# An antibody Fv against a Streptomyces N-acetyltransferase

The target was a Streptomyces N-acetyltransferase, or possibly one domain of it: MCFEYVCPALPAQPQAVSILDAAHHPVGCLEYQVCHVCRIGYVANIAVATHWQGQGLGRQALHTAMAPCRGYAWSTSRQSSEGRRFFAAMEEETEVAFPPAGMRCSHMTS

The starting binder was an antibody Fv: VH: QVQLVQSGAEVKKPGASVKVSCKASGYTSTLDITHWVRQAPGQGLEWMGYIFPVVGQKNYHQNFKDRVTMTRDTSISTAYMELSRLRSDDTAVYYCARSDIGSDNPFAFVPWGQGTTVTVSS VL: DIVMSQSPSSLSASVGDRVTITCKSSQSLDHEEYEYTLVAWYQQKPGKSPKLLIYWASNRESGVPDRFSGSGSGTDFTLTISSLQPEDFATYYCQQLLPDYTFGQGTKLEIK

Predicted complex (target, then binder):
Amino acid sequence: MCFEYVCPALPAQPQAVSILDAAHHPVGCLEYQVCHVCRIGYVANIAVATHWQGQGLGRQALHTAMAPCRGYAWSTSRQSSEGRRFFAAMEEETEVAFPPAGMRCSHMTS
Amino acid sequence: QVQLVQSGAEVKKPGASVKVSCKASGYTSTLDITHWVRQAPGQGLEWMGYIFPVVGQKNYHQNFKDRVTMTRDTSISTAYMELSRLRSDDTAVYYCARSDIGSDNPFAFVPWGQGTTVTVSS
Amino acid sequence: DIVMSQSPSSLSASVGDRVTITCKSSQSLDHEEYEYTLVAWYQQKPGKSPKLLIYWASNRESGVPDRFSGSGSGTDFTLTISSLQPEDFATYYCQQLLPDYTFGQGTKLEIK
């Protein structure tokens, strides 16, 4: 598995981590925003194709997105029941909170 | 069912650019990939690249990477392929095709658009 | 690039015949991580877009008649039409499903 950054069009605009298999097929993605001025991150969506679920790929994609953002505050869009379980596990693992329906700064929304 | 509808035929001169659109209608998934494939008259199928529309990730075939740009507008479920610095040997039918990674047949191309004929002549 | 060598390039046959089209890849398309063989077959009629027949070497796409079958593994793949019908006269393409998704050159199947 390979986790590839997709750069935003402009600073703080939507970006992604693509999840690629060994053959470089896309099999999932993490959609997010990061503002380096405000030092915040916002996770909009995590999707993993059914055949590849249950392998921790969402977890790895989130670690990839967070790696250059040490000490940032994070939040998410609204969370399904599956999303709540996922982010609860990630909060325990990383000691970073991921509150649902979270804040985005003016740089992310302009 | 998903349908792919492409923009109409184009006639271009050498050195120009062409931008072909591919609109998806019906049910689409987050994990839909749009591929572009061309077919010169009397010739076979040539894969040009893909775009992953949800995230905007792209993968271009080596032969096209200097001249092709693949984009999307997710608000209207439309993907675009632009080919620049056209030559006479770019005369072909250009297809979009979908793969749904979340389906039972990931990576296979289904459905295809109807094709867009691009003619490059002086 | 993975090369897909398709044969024959053209073929004449009669309604009711059994037809076999072969495709050979320059490297194995069996993937150890996936228990899948990454090959598809398409039918294309003149003036029309390609239509998926077979995915992952042997799985028939929904709505495809059971006279179409695919087989093979490793580097050697076969599409078989068990009893040709008038609507089966077309060009057939194999495709490998790794990036860069290379197609064979096609087999034109003509009425005799």

The site spanned a set of target strands bearing S18, V27, C29, E31 and A47, a loop containing H25 and P26, and a helical stretch with H51 and W52. The first two heavy-chain binding loops, CDR-H1 and CDR-H2, lay mainly over the strands and P26, while CDR-H3 and the light chain met the loop and helix.

All structures and changes in binding described here were computed, not measured. Residues are numbered sequentially along each chain, without an antibody numbering scheme.

## Step 1: heavy-chain T30->I and L31->F, light-chain P99->Q

Heavy-chain T30 grazed target N45 and A47, its neighbour L31 rested on A47 and A49, and light-chain P99 lay against H25. In predicted binding, this set of swaps matched the starting design, which was retained.

The phenylalanine additionally reached target V48, the isoleucine remained peripheral, and the glutamine made no lasting contact. Gains and losses may have cancelled.

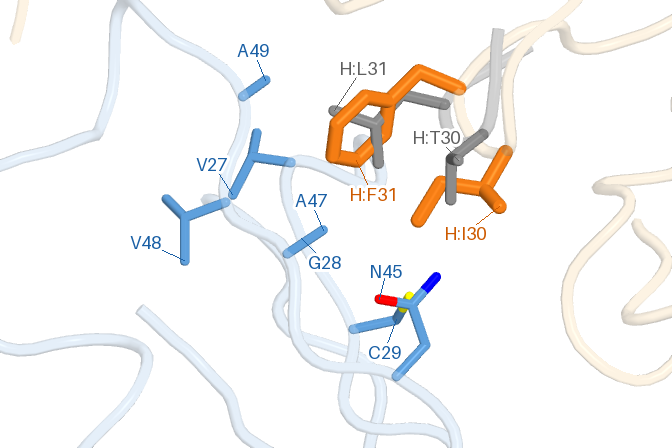
Heavy-chain L31->F and T30->I near target N45, A47, V48 and A49, with old side chains gray, new ones orange and target residues blue. In every panel, a dashed line is a polar contact in that particular model; the text goes by what most predictions agree on, which may be fewer bonds.

## Step 2: heavy-chain F52->Y, light-chain Y34->D and L97->Y

Heavy-chain F52 covered target P26 and C29, light-chain Y34 leaned on W52, and light-chain L97 made a backbone hydrogen bond to H25. It seemed from the prediction that the variant bound less strongly than the starting design.

No reliable bound arrangement emerged. Replacing an aromatic ring with a charge beside target W52 was one plausible cost.

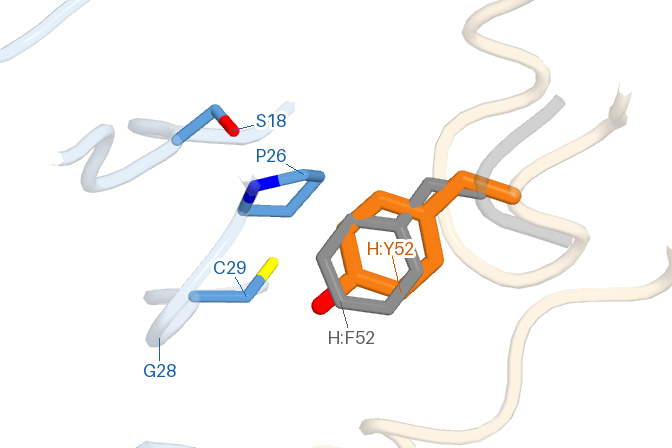
Heavy-chain F52->Y beside target S18, P26, G28 and C29.

## Step 3: heavy-chain L31->Y, Q57->T and F107->Y

In the heavy chain, L31 touched target A47 and A49, Q57 hydrogen-bonded to S18, and F107 contacted both H25 and W52. With these swaps made, binding was expected to be far poorer.

The complex could not be modelled with confidence, so the contacts offered no explanation.

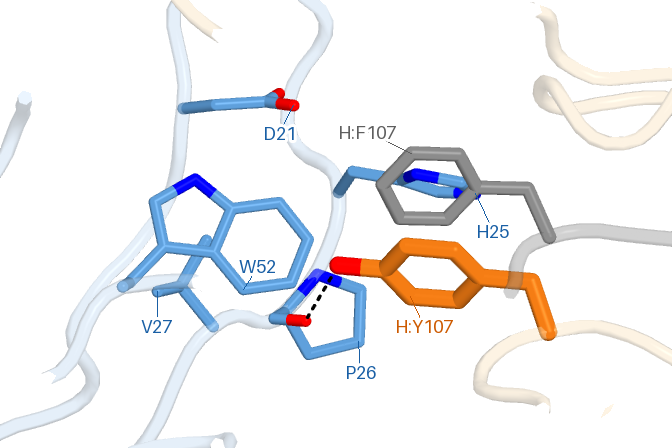
Heavy-chain F107->Y among target H25, P26 and W52.

## Step 4: heavy-chain Y50->L, P106->Y and F107->M

Heavy-chain Y50 rested on target P26. In CDR-H3, P106 lay against target H51 and W52, and F107 against H25 and W52. All told, the variant was predicted to bind much more weakly.

Its placement was uncertain. Removing two aromatic rings while exchanging a rigid proline for a bulky residue may have spoiled the fit.

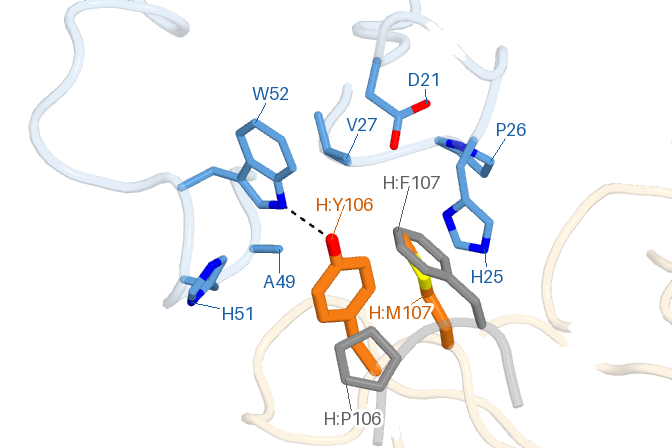
Heavy-chain P106->Y and F107->M near target H25, H51 and W52.

## Step 5: light-chain L97->T

Light-chain L97, in CDR-L3, engaged target H25 through a backbone hydrogen bond. The model suggested that this swap left affinity higher than before, and it was carried forward.

Threonine kept the bond, and light-chain E33 gained contact with target A22. The benefit was probably indirect, with the smaller, beta-branched side chain adjusting how the light-chain loops sat.

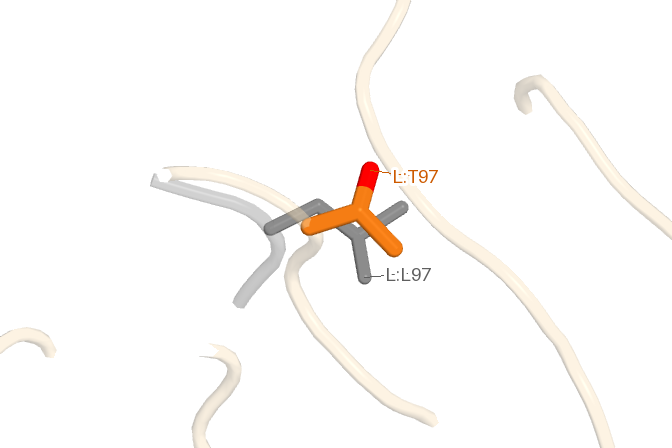
Light-chain L97->T, with no target residue near enough to be drawn.

## Step 6: heavy-chain Q57->T, light-chain E33->S

Heavy-chain Q57 now hydrogen-bonded to target E4 and S18, while light-chain E33 touched A22. With these swaps engineered in, the target was predicted to find the Fv a tighter partner, and both were kept.

The threonine met target V6, and the serine had no stable partner. Light-chain H31 and Y34 lost hydrogen bonds to target D21 and Q55, respectively, so the contacts did not readily explain the gain. Removing a negative charge near target D21 may have helped.

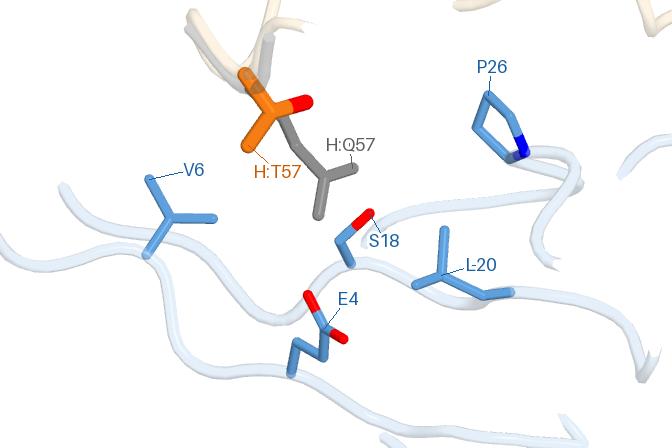
Heavy-chain Q57->T beside target E4, V6, S18 and L20.

## Step 7: heavy-chain G102->Y, D104->P and F107->Y

In CDR-H3, G102 made a backbone hydrogen bond to target T50, D104 brushed H51, and F107 spanned H25 and W52. In the computed comparison, this set fell far short of the best design so far.

No dependable complex was obtained. Glycine permits backbone shapes that tyrosine disfavours, so the loop may have been distorted.

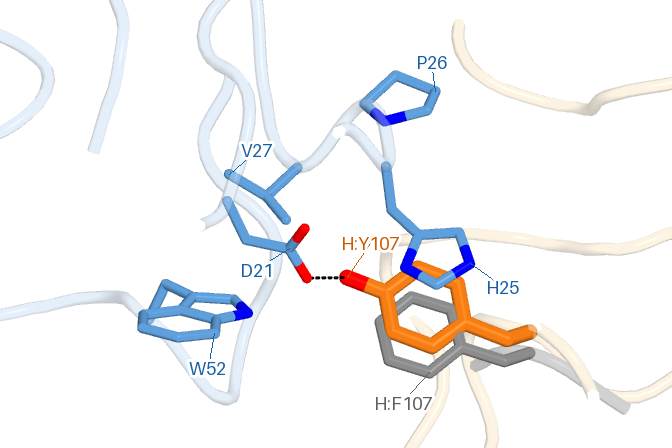
Heavy-chain F107->Y with target D21, H25 and W52.

## Step 8: heavy-chain S99->Y

Heavy-chain S99, at the base of CDR-H3, had no persistent contact with the target. The variant seemed, as modelled, to bind far less strongly than the best design so far.

The Fv could not be placed reliably. A large ring here probably crowded the surrounding residues and displaced the loop, which would explain how a position outside the interface could matter so much.

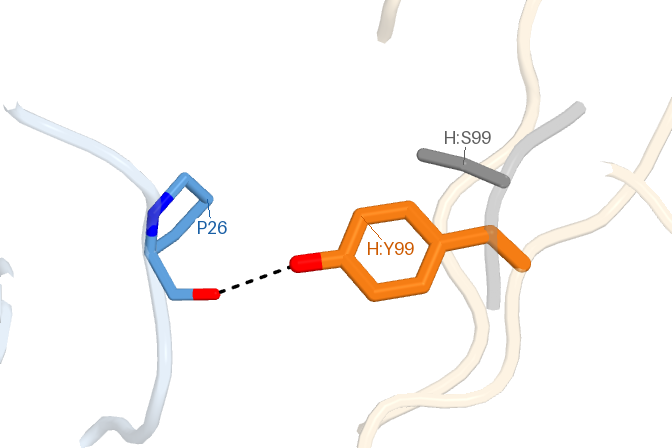
Heavy-chain S99->Y near target P26.

## Step 9: heavy-chain F107->G, light-chain H31->M and P99->N

Heavy-chain F107 contacted target H25 and W52. Light-chain H31 had no regular partner, while light-chain P99 lay along target A23, H24 and H25. Once the swaps were made, predicted binding was much poorer.

The bound geometry remained unresolved. Glycine would leave a gap where the phenyl ring had been, a likely penalty that this combination could not isolate.

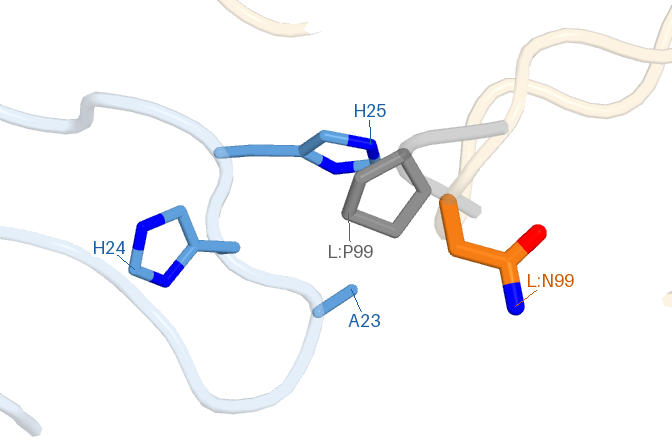
Light-chain P99->N beside target A23, H24 and H25.

## Step 10: heavy-chain V54->K, light-chain Y34->H and L98->V

Heavy-chain V54 rested on target E31. Light-chain Y34 both packed against and hydrogen-bonded to target W52, and light-chain L98 skimmed A23 and H25. Overall, the variant was computed to bind far more weakly.

The lysine only grazed target E31, forming no salt bridge. The histidine stayed against target W52 but bonded to Q55 instead, and the valine merely brushed A23. Heavy-chain F52 also lost target P26, suggesting that the interface had loosened in several places.

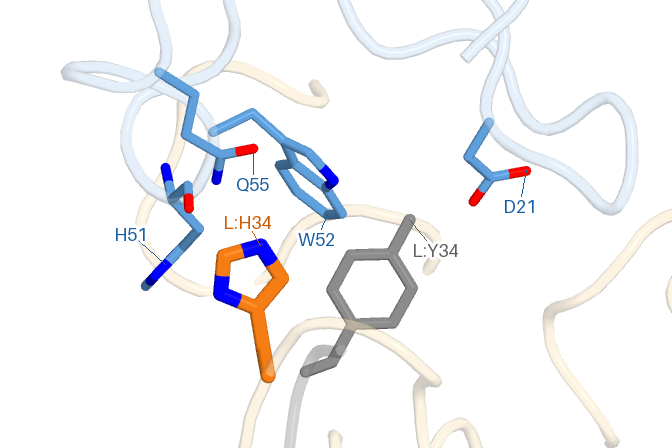
Light-chain Y34->H near target H51, W52 and Q55.

## Step 11: heavy-chain L31->Y and S99->Y

Heavy-chain L31 lay on target G28, A47 and A49, while heavy-chain S99 made no consistent contact. The model put affinity far lower than before.

No trustworthy arrangement was found. Heavy-chain S99->Y had caused a similar drop alone and could account for this one, leaving the effect of the other tyrosine unknown.

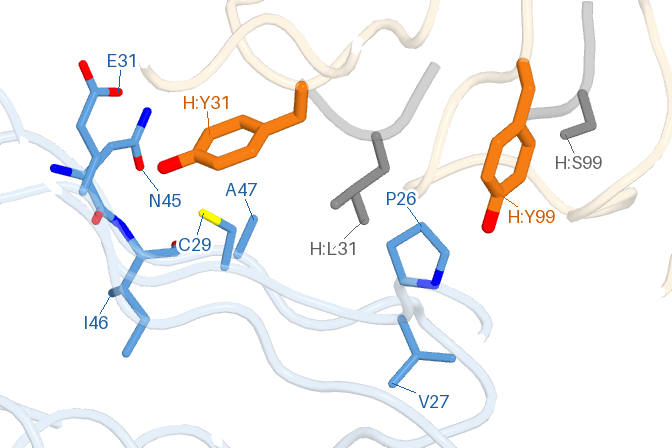
Heavy-chain L31->Y and S99->Y near target P26, C29 and A47.

## Step 12: heavy-chain V55->T and F107->Y

Heavy-chain V55 touched target A16 and C29, and heavy-chain F107 touched H25 and W52. With a hydroxyl introduced at each position, the target was expected to find the Fv a looser partner.

The threonine shifted to target V6, and the tyrosine kept H25 but lost W52. Heavy-chain S103 and P106 released target H51, which the light chain picked up. A weaker hold by CDR-H3 on the helix was a possible cause.

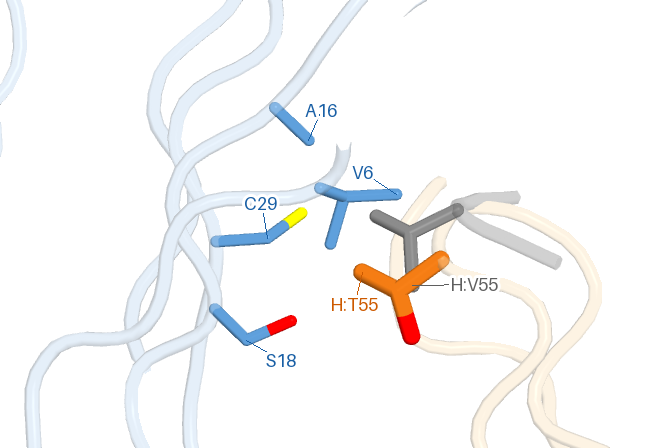
Heavy-chain V55->T among target V6, A16, S18 and C29.

## Step 13: heavy-chain P106->L and F107->Y, light-chain Y34->L

All three original residues contacted target W52, with heavy-chain P106 also touching H51 and heavy-chain F107 touching H25. This set was predicted to underperform the best design so far by a wide margin.

Of the three replacements, only light-chain L34 reached target W52, and it could not supply the former hydrogen bond. The new tyrosine bonded to the backbone of target P26, but this and other added bonds apparently did not repay the disruption around the tryptophan.

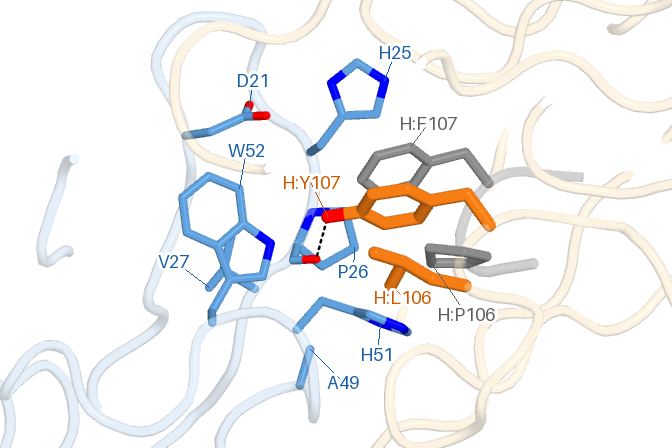
Heavy-chain F107->Y and P106->L beside target H25, P26, H51 and W52.

## Step 14: heavy-chain I33->V and V55->T, light-chain P99->H

Heavy-chain I33 sat on target P26, heavy-chain V55 on A16 and C29, and light-chain P99 along A23 to H25. It appeared from the model that the variant bound more strongly, and it became the best design so far.

The valine retained target P26, and the histidine retained A23. This time the threonine stayed on target A16 and hydrogen-bonded to S18, while heavy-chain Y50 bonded to the backbone of H24. These additions may have outweighed losses elsewhere, including the bond to target T50, though no swap could be credited alone.

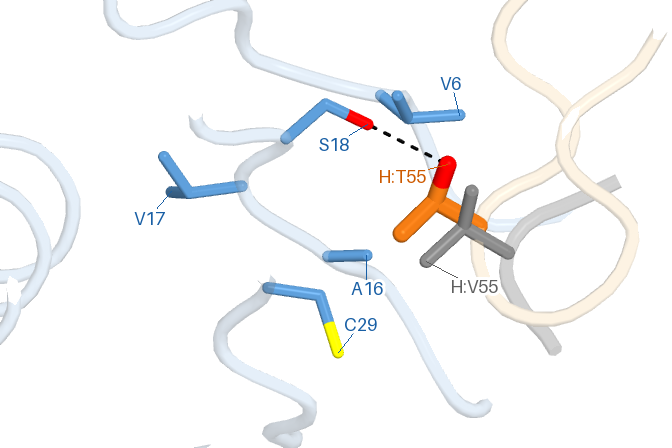
Heavy-chain V55->T near target A16, S18 and C29.

## Step 15: heavy-chain T30->K, P53->N and D104->P

In the heavy chain, T30 lightly touched target C29, E31, N45 and A47, P53 made no lasting contact, and D104 grazed H51. With these swaps made, binding was predicted to be better, and all three were carried forward.

The lysine formed a salt bridge with target E31, whereas the asparagine and proline added no contacts. The charge pair was the most visible explanation, but changes in loop shape could also have contributed.

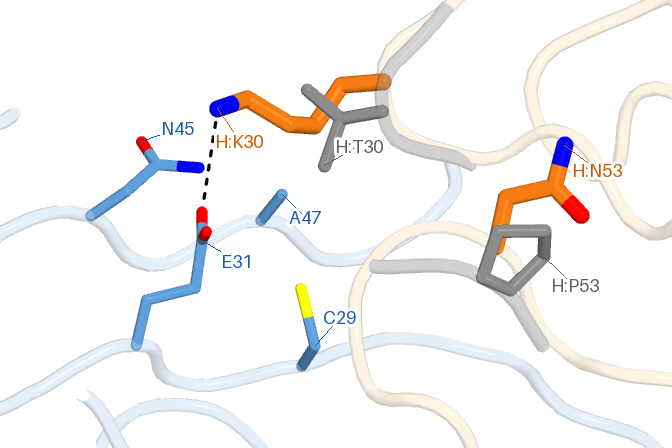
Heavy-chain T30->K and P53->N near target C29, E31, N45 and A47.

## Step 16: heavy-chain F107->Y

Heavy-chain F107 still bridged target H25 and W52. All told, the variant was predicted to bind about as well as the best design so far, and phenylalanine stayed.

The tyrosine held target H25, although both it and heavy-chain P106 lost W52. The extra hydroxyl was thus tolerated in this background, which cautioned against blaming it alone for the earlier declines.

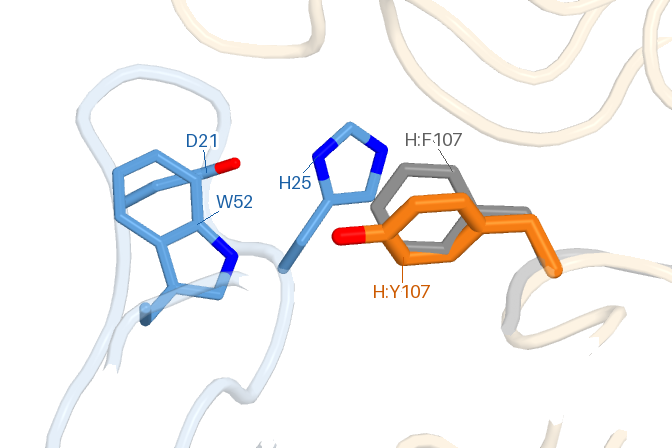
Heavy-chain F107->Y beside target D21, H25 and W52.

## Step 17: heavy-chain I101->K and F107->H, light-chain Y101->T

Heavy-chain I101 covered target P26, V27 and A49, heavy-chain F107 met H25 and W52, and light-chain Y101 flanked H25. The model suggested that these swaps left affinity much lower than before.

The lysine kept only target P26, the histidine kept only H25, and the threonine lost steady contact. Placing a charge on a nonpolar patch while thinning the aromatic cover of target H25 probably explained the drop.

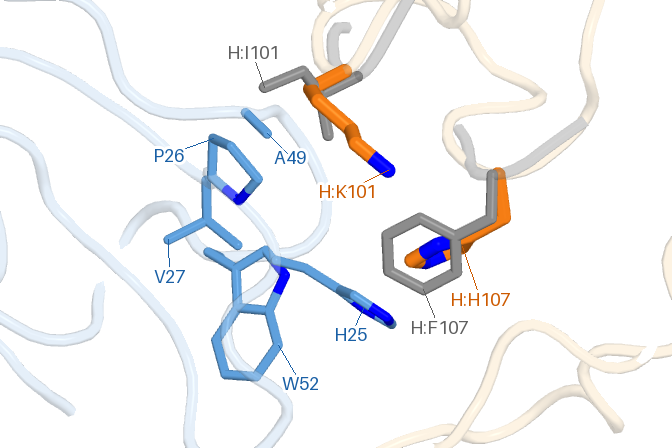
Heavy-chain I101->K and F107->H among target H25, P26, V27, A49 and W52.

## The final design

The best design overall came from step 15 and was predicted to bind far better than the start. It carried heavy-chain T30->K, I33->V, P53->N, V55->T, Q57->T and D104->P, with light-chain E33->S, L97->T and P99->H.

Its sequence was: VH: QVQLVQSGAEVKKPGASVKVSCKASGYTSKLDVTHWVRQAPGQGLEWMGYIFNVTGTKNYHQNFKDRVTMTRDTSISTAYMELSRLRSDDTAVYYCARSDIGSPNPFAFVPWGQGTTVTVSS VL: DIVMSQSPSSLSASVGDRVTITCKSSQSLDHESYEYTLVAWYQQKPGKSPKLLIYWASNRESGVPDRFSGSGSGTDFTLTISSLQPEDFATYYCQQTLHDYTFGQGTKLEIK

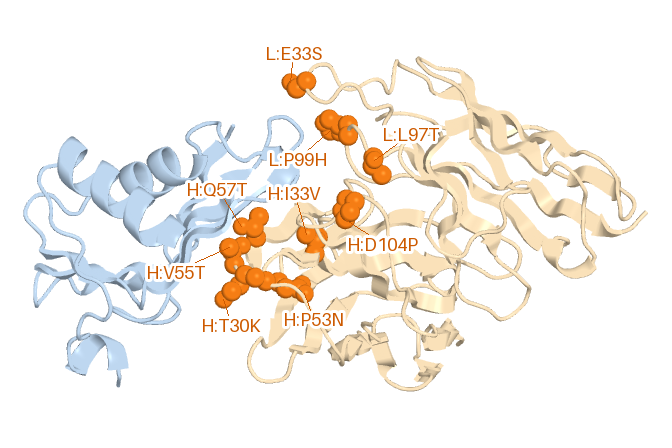
The whole final complex, with the target pale blue, the binder pale orange and side chains that differ from the start as orange spheres.

## What this target wants from a binder

The predictions favored nonpolar and aromatic cover over target H25, P26 and W52. Heavy-chain V33, Y50, F52 and I101 surrounded P26, heavy-chain F107 and light-chain Y101 flanked H25, and heavy-chain P106 and F107 joined light-chain Y34 at W52. Heavy-chain position 107 accepted either phenylalanine or tyrosine, and leucine at heavy-chain 31 suited the target's A47 and A49.

Around this core, the favored designs placed threonines at heavy-chain 55 and 57. In the final complex both hydrogen-bonded to target S18, and the latter also to E4. Lysine paired with target E31 from heavy-chain position 30, but had not done so from 54. Threonine at light-chain 97 was the only gain traced to a single swap.

The predictions disfavored tyrosine in place of the small serine at heavy-chain 99. They also went against every combination that replaced heavy-chain Y50, F52, I101, G102 or P106, or light-chain Y34 or Y101, although none of these was changed alone.